Q: The target is a bacterial MbtH family protein.

Target sequence: MSTEAQYQVVVNDEEQHALWPAGTPVPAGWRAEGFSGGEEECTAHVDQVWPDIRPLSLRRRLSC

Starting minibinder: SGKARAVIPMMDDNGTPMVMVVRRKPGSPTEWKPAMARLLFPGESLDDVVRIVARRYGVSPDLIEVIDYVIGFVDNPKQLELLRRLKEIAQ

The predicted pose of the binder on its target:
């Protein structure tokens, strides 16, 4: 049996990403992003897919 | 240089606390990007998580610079107060 994932990546409507325990109900305002794995794997995933600290709503306002 | 990292407490729009690790954005001397973040798990305090994350990812002398960068675009009053207090402690 492969090592089970310890963490999952969760995402909110502002495209913020975070690590959350695998198999644990996702908190209100967040949803499963689809990636899971060990801490280092989830960390690398977030680094790759989340390019900007700024909330999405702010980024949209600044681009106008 | 471009290897600096900082650990910073943040909030989502609902006021849910999280801890974020940032690093310099590639090719920029002044911009920061998220490298990882995690929410507080049930039963954790913010201080505990900051300590755990800082130990694993390191504490950077760039914390003040990161705080100043983030303050420039944060609207949330609770987040602003948290950042100001953190800056006072770090000085």
């Amino acid at each position: 049996m492969s090592t089970e994932a310890q963490y999952q990546v969760v995402v909110n409507d502002e495209e913020q990403h975070a690590l959350w325990p695998a198999g644990t109900p996702v908190p209100a305002g967040w949803r499963a992003e689809g990636f899971s794995g060990g801490e280092e794997e989830c960390t690398a995933h977030v680094d790759q897919v989340w390019p900007d600290i700024r909330p999405l709503s702010l980024r949209r306002r600044l681009s106008c | 240089s471009g290897k600096a990292r900082a650990v910073i407490p943040m909030m989502d729009d609902n006021g849910t606390p999280m801890v974020m690790v940032v690093r310099r954005k590639p090719g920029s001397p002044t911009e920061w990007k998220p490298a990882m973040a995690r929410l507080l798990f049930p039963g954790e305090s913010l201080d505990d998580v900051v300590r755990i994350v800082a130990r694993r990812y390191g504490v950077s002398p760039d914390l003040i610079e990161v705080i100043d960068y983030v303050i420039g675009f944060v609207d949330n009053p609770k987040q602003l107060e948290l950042l100001r207090r953190l800056k006072e402690i770090a000085q």

A: Every structure and binding effect here comes from computation, not experiment.

Q: Binder Arg38 rests against target Leu19. True or false: changing arginine 38 to serine hardly alters predicted binding.

A: False; it deteriorates sharply, and no reliable bound arrangement emerges. Serine is probably too short to cover Leu19.

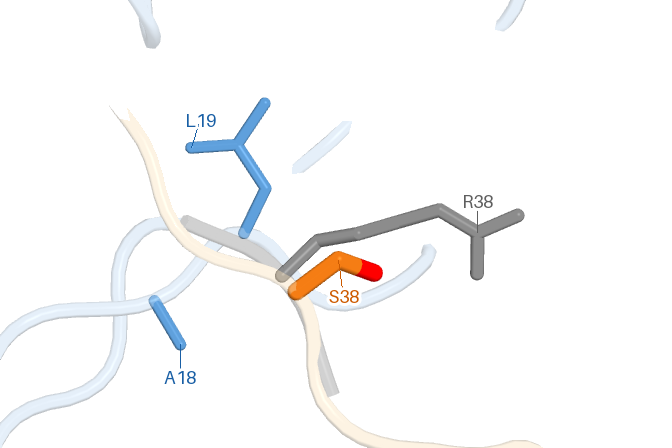
Arginine 38 to serine, with the old side chain gray, the new one orange, and target Ala18 and Leu19 blue. Only one of the repeated predictions is pictured each time, with dashes for its possible hydrogen bonds; the description keeps to bonds found in a majority of the models.

Q: Binder Leu39, in a loop, touches target Ala18, Trp20, Pro27 and Trp30. Does leucine 39 to proline improve predicted affinity?

A: No, it drops steeply, and the mutant cannot be placed with confidence. Proline likely cannot fill this hydrophobic pocket as leucine does.

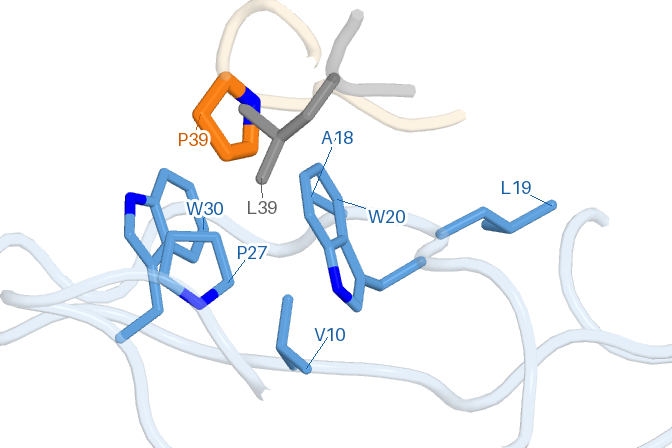
Leucine 39 to proline, near target Ala18, Trp20, Pro27 and Trp30.

Q: Back beside target Leu19, would you expect arginine 38 to tyrosine to loosen the binder's hold?

A: No, the predicted hold tightens. Tyrosine keeps the Leu19 contact and hydrogen-bonds to target Glu39, which may outweigh two contacts lost elsewhere. This mutant becomes the baseline, the design carried forward.

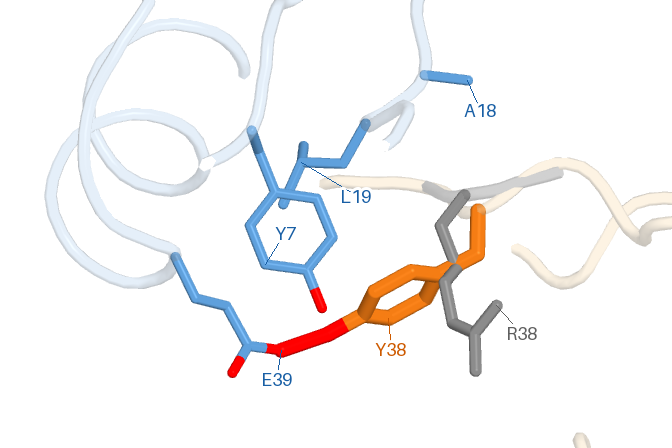
Arginine 38 to tyrosine, near target Leu19 and Glu39.

Q: Binder Leu39 still sits against the target's tryptophans. True or false: on this baseline, leucine 39 to proline makes little difference.

A: False; predicted binding is again far weaker, with no dependable placement. Binder Tyr38 apparently cannot make up for the missing leucine.

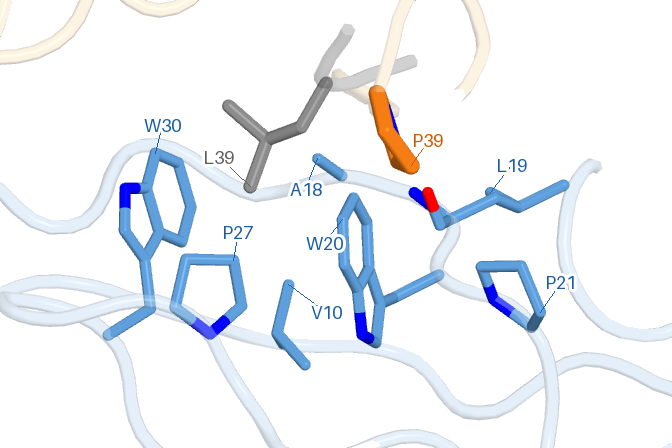
Leucine 39 to proline, overlaid on the earlier pose near target Trp20, Pro27 and Trp30.

Q: Phe73, in the binder's second helix, meets target Ile53, Arg54 and Leu58. Does phenylalanine 73 to proline raise affinity?

A: No, predicted affinity falls a long way, and the docking is uncertain. Proline removes the aromatic ring and may also distort the helix.

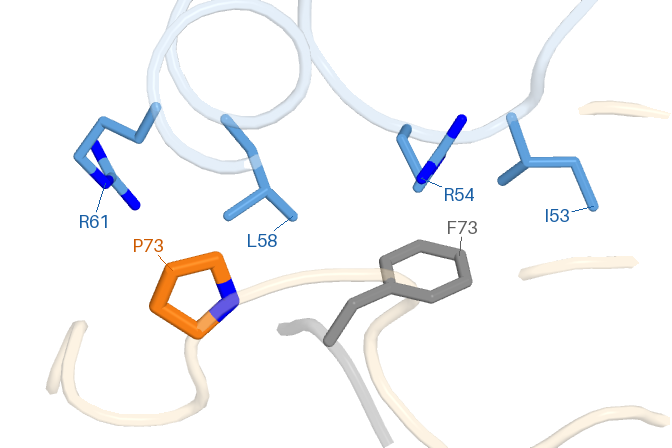
Phenylalanine 73 to proline, overlaid on the earlier pose near target Ile53, Arg54 and Leu58.

Q: Pro34, on the binder's third strand, nestles against target Trp50, Asp52 and Ile53. Would proline 34 to glutamine loosen the hold?

A: Yes, the modelled hold loosens greatly, leaving no convincing complex. A compact ring probably suits this largely nonpolar patch better than a flexible, polar chain.

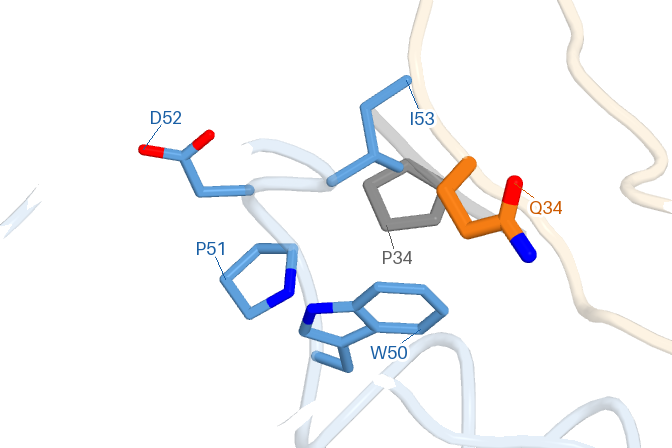
Proline 34 to glutamine, near target Trp50, Asp52 and Ile53.

Q: On the same strand, Met36 lies against target Leu19 and Thr43. True or false: methionine 36 to proline leaves binding much the same.

A: False; computed binding deteriorates badly. Proline keeps both contacts and adds target Val46, but the backbone hydrogen bond between binder Ala35 and target Asp47 is among the losses. Proline may disturb the strand's alignment.

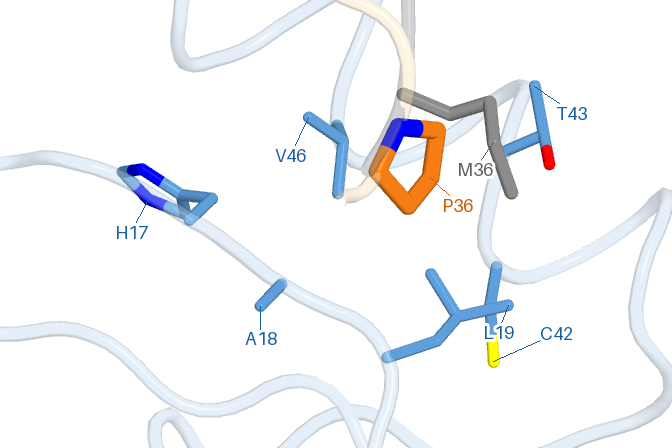
Methionine 36 to proline, near target Leu19, Thr43 and Val46.

Q: At that same spot, does methionine 36 to tyrosine improve affinity?

A: No, predicted affinity drops. Tyrosine touches target Thr43 and Val46 but gives up Leu19, although that residue gains a backbone hydrogen bond with binder Leu39. The rigid ring seems to fit less well than methionine.

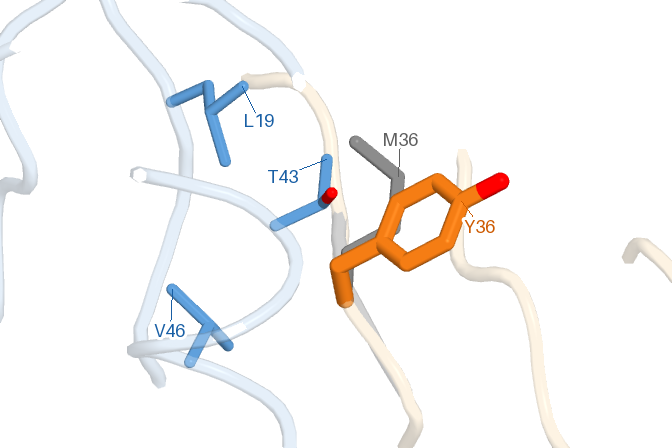
Methionine 36 to tyrosine, near target Leu19, Thr43 and Val46.

Q: Binder Met18 touches target Trp30, binder Phe73 covers the target's Ile53 patch, and binder Asp75 forms a salt bridge with target Arg61. Would methionine 18 to phenylalanine, phenylalanine 73 to aspartate and aspartate 75 to tyrosine together loosen the hold?

A: Yes, the predicted hold is far looser, with no trustworthy arrangement. Putting a charge against hydrophobic residues is one plausible cause, but no replacement is isolated.

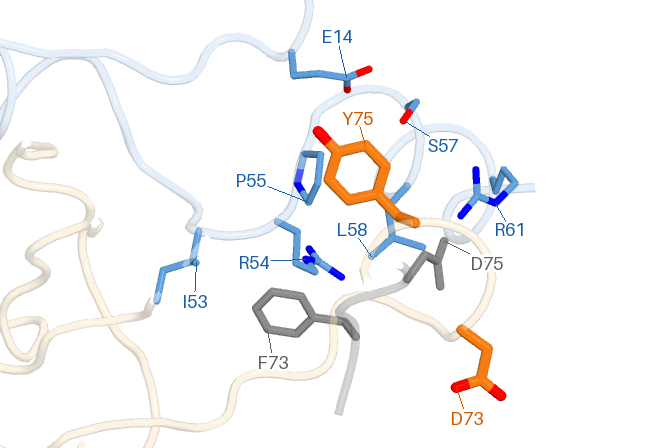
Phenylalanine 73 to aspartate and aspartate 75 to tyrosine, overlaid on the earlier pose near target Ile53, Leu58 and Arg61.

Q: Val74, in a binder loop, has no lasting target contact. True or false: valine 74 to serine changes binding very little.

A: False; predicted binding improves, and this mutant becomes the baseline. Serine has no lasting partner on the target either, so contacts do not explain the gain.

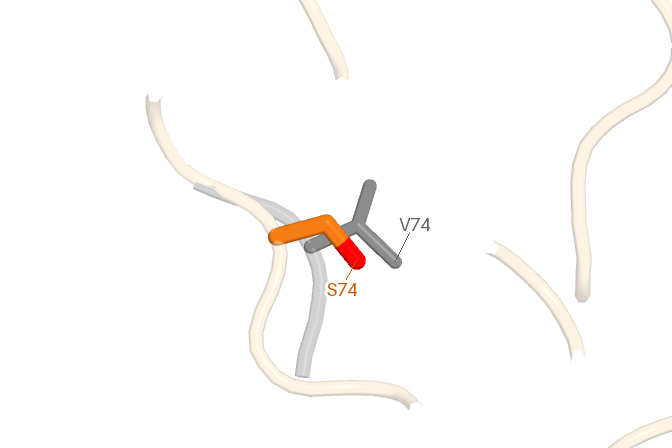
Valine 74 to serine, with no target residue close enough to draw.

Q: Binder Asp13 meets target Glu14 and Gln16, binder Tyr38 engages target Leu19 and Glu39, and binder Tyr57 grazes target Glu39 and Thr43. Do aspartate 13 to lysine, tyrosine 38 to arginine and tyrosine 57 to lysine together improve affinity?

A: No, computed affinity declines. Neither lysine holds on to the target, and arginine keeps Leu19 but lacks the hydrogen bond to Glu39. Undoing the earlier gain at position 38 may contribute, though the effects cannot be separated.

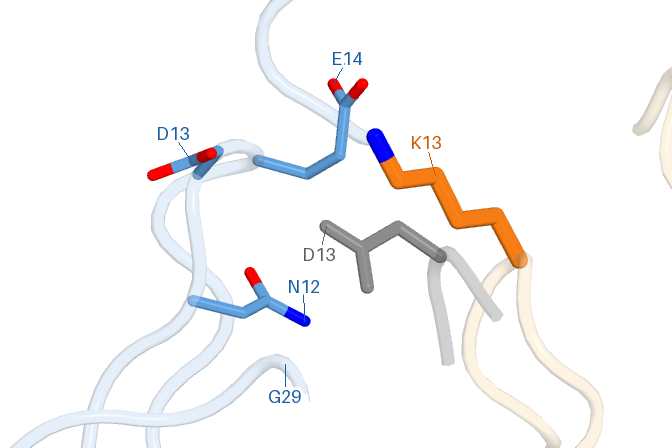
Aspartate 13 to lysine, near target Asn12, Asp13 and Glu14.

Q: Binder Lys25 brushes target Pro51, while binder Tyr57 and Phe73 sit as before. Would lysine 25 to histidine, tyrosine 57 to histidine and phenylalanine 73 to tyrosine loosen the hold?

A: No, the modelled hold tightens, and all three enter the baseline. Neither histidine makes a persistent target contact. Binder Tyr73 hydrogen-bonds to the backbone of target Ile53 and lies against Arg54, Pro55 and Leu58. A ring with a polar tip may suit this patch, but it cannot be credited alone.

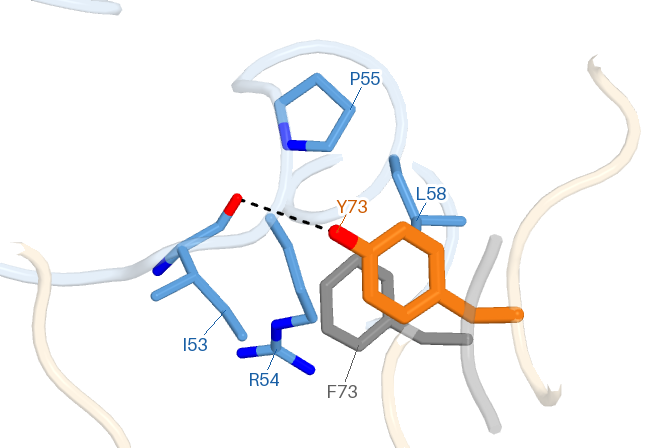
Phenylalanine 73 to tyrosine, near target Ile53, Arg54, Pro55 and Leu58.

Q: Ala37, on the binder's third strand, touches target Ala18 and Trp50 and shares a backbone hydrogen bond with Leu19. True or false: alanine 37 to asparagine has little effect.

A: False; predicted binding worsens severely, and no clear binding position emerges. There is probably too little room for a larger, polar side chain.

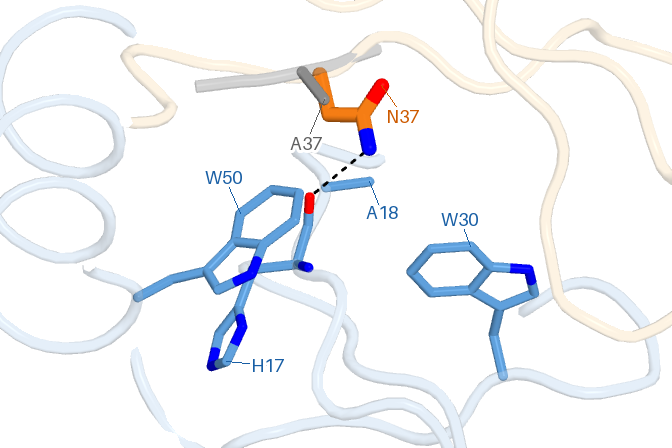
Alanine 37 to asparagine, near target Ala18, Trp30 and Trp50.

Q: Binder Ala35 pairs backbones with target Asp47, binder Arg56 forms a salt bridge with target Glu39, and binder Tyr69 leans on target Ile53. Do alanine 35 to glycine, arginine 56 to glutamine and tyrosine 69 to alanine improve affinity?

A: No, predicted affinity plunges, with no reliable complex. A floppier strand, a missing charge and reduced hydrophobic cover could each contribute.

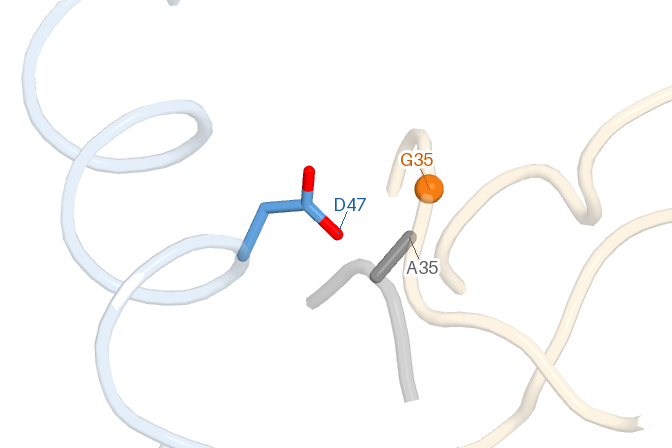
Alanine 35 to glycine, overlaid on the earlier pose near target Asp47.

Q: Binder Asn14 hydrogen-bonds to target Ala28's backbone, binder Leu40 skims target Trp20, and binder Tyr69 still meets target Ile53. Would asparagine 14 to glutamine, leucine 40 to serine and tyrosine 69 to glutamine loosen the hold?

A: Yes, the computed hold is much looser. Binder Gln14 touches target Gly29 instead of making the hydrogen bond, the serine still skims Trp20, and binder Gln69 lets go of Ile53. Either loss might matter.

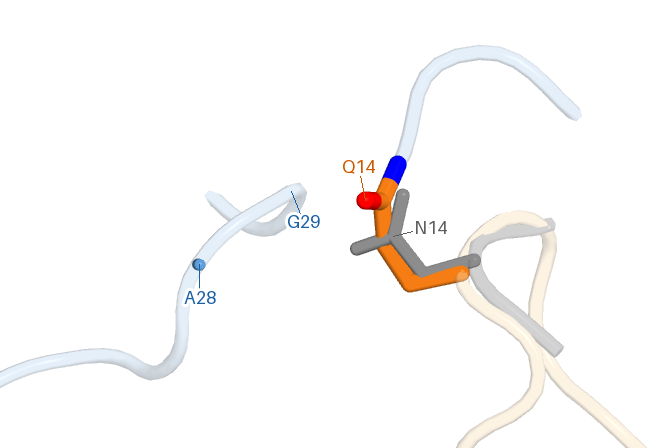
Asparagine 14 to glutamine, near target Ala28 and Gly29.

Q: Binder Met36 remains against target Leu19 and Thr43. True or false: methionine 36 to leucine scarcely changes binding.

A: False; predicted binding deteriorates greatly. Leucine touches the same residues, so the contacts offer no explanation. Since proline and tyrosine also fare worse, methionine's flexible, unbranched shape may be what counts.

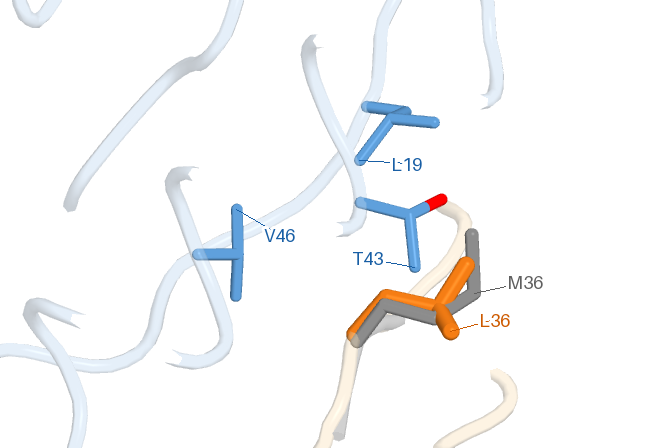
Methionine 36 to leucine, near target Leu19, Thr43 and Val46.

Q: Binder Asp13, in a loop, touches target Asn12 and Glu14 and sits near the like charge of the target's own Asp13. Does aspartate 13 to serine improve affinity?

A: No, predicted affinity drops. Serine's backbone hydrogen-bonds to target Gln16, but the Asn12 and Glu14 contacts disappear, as does that between binder Tyr73 and target Pro55. The lost packing may outweigh any relief from repulsion.

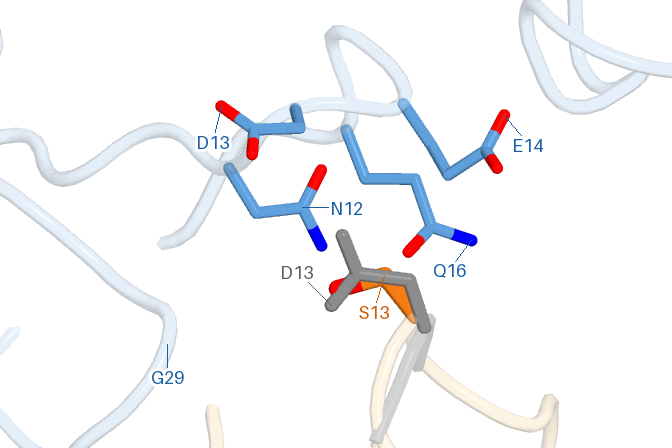
Aspartate 13 to serine, near target Asn12, Asp13, Glu14 and Gln16.

Q: Which design comes out best overall?

A: The one combining arginine 38 to tyrosine, valine 74 to serine, lysine 25 to histidine, tyrosine 57 to histidine and phenylalanine 73 to tyrosine. It is predicted to bind far better than the start, with a confidently modelled interface.

Its sequence: SGKARAVIPMMDDNGTPMVMVVRRHPGSPTEWKPAMAYLLFPGESLDDVVRIVARRHGVSPDLIEVIDYVIGYSDNPKQLELLRRLKEIAQ

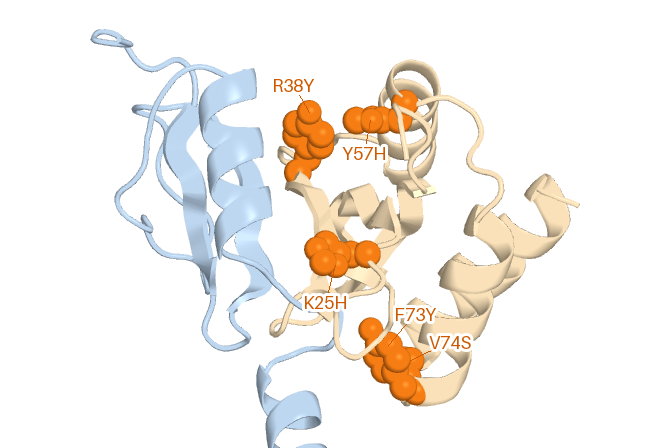
The final complex, with the target pale blue, the binder pale orange and side chains that differ from the start as orange spheres.

Q: What does this target want from a binder?

A: The predictions favor a strand whose Ala35 and Ala37 bond to the target's backbone at Asp47 and Leu19. Along it, they prefer compact proline at 34, flexible methionine at 36, tiny alanine at 37 and tyrosine at 38, reaching target Glu39. Binder Leu39 then fills the pocket by target Trp20 and Trp30.

They also favor aromatic side chains at binder positions 69 and 73 around target Ile53, though much of that evidence comes from combined replacements. Aspartate beats serine at 13, and serine beats valine at 74 for no evident reason. They argue against proline at 36, 39 or 73, serine at 38, larger polar residues at 34 or 37, and even a modest change to leucine at 36.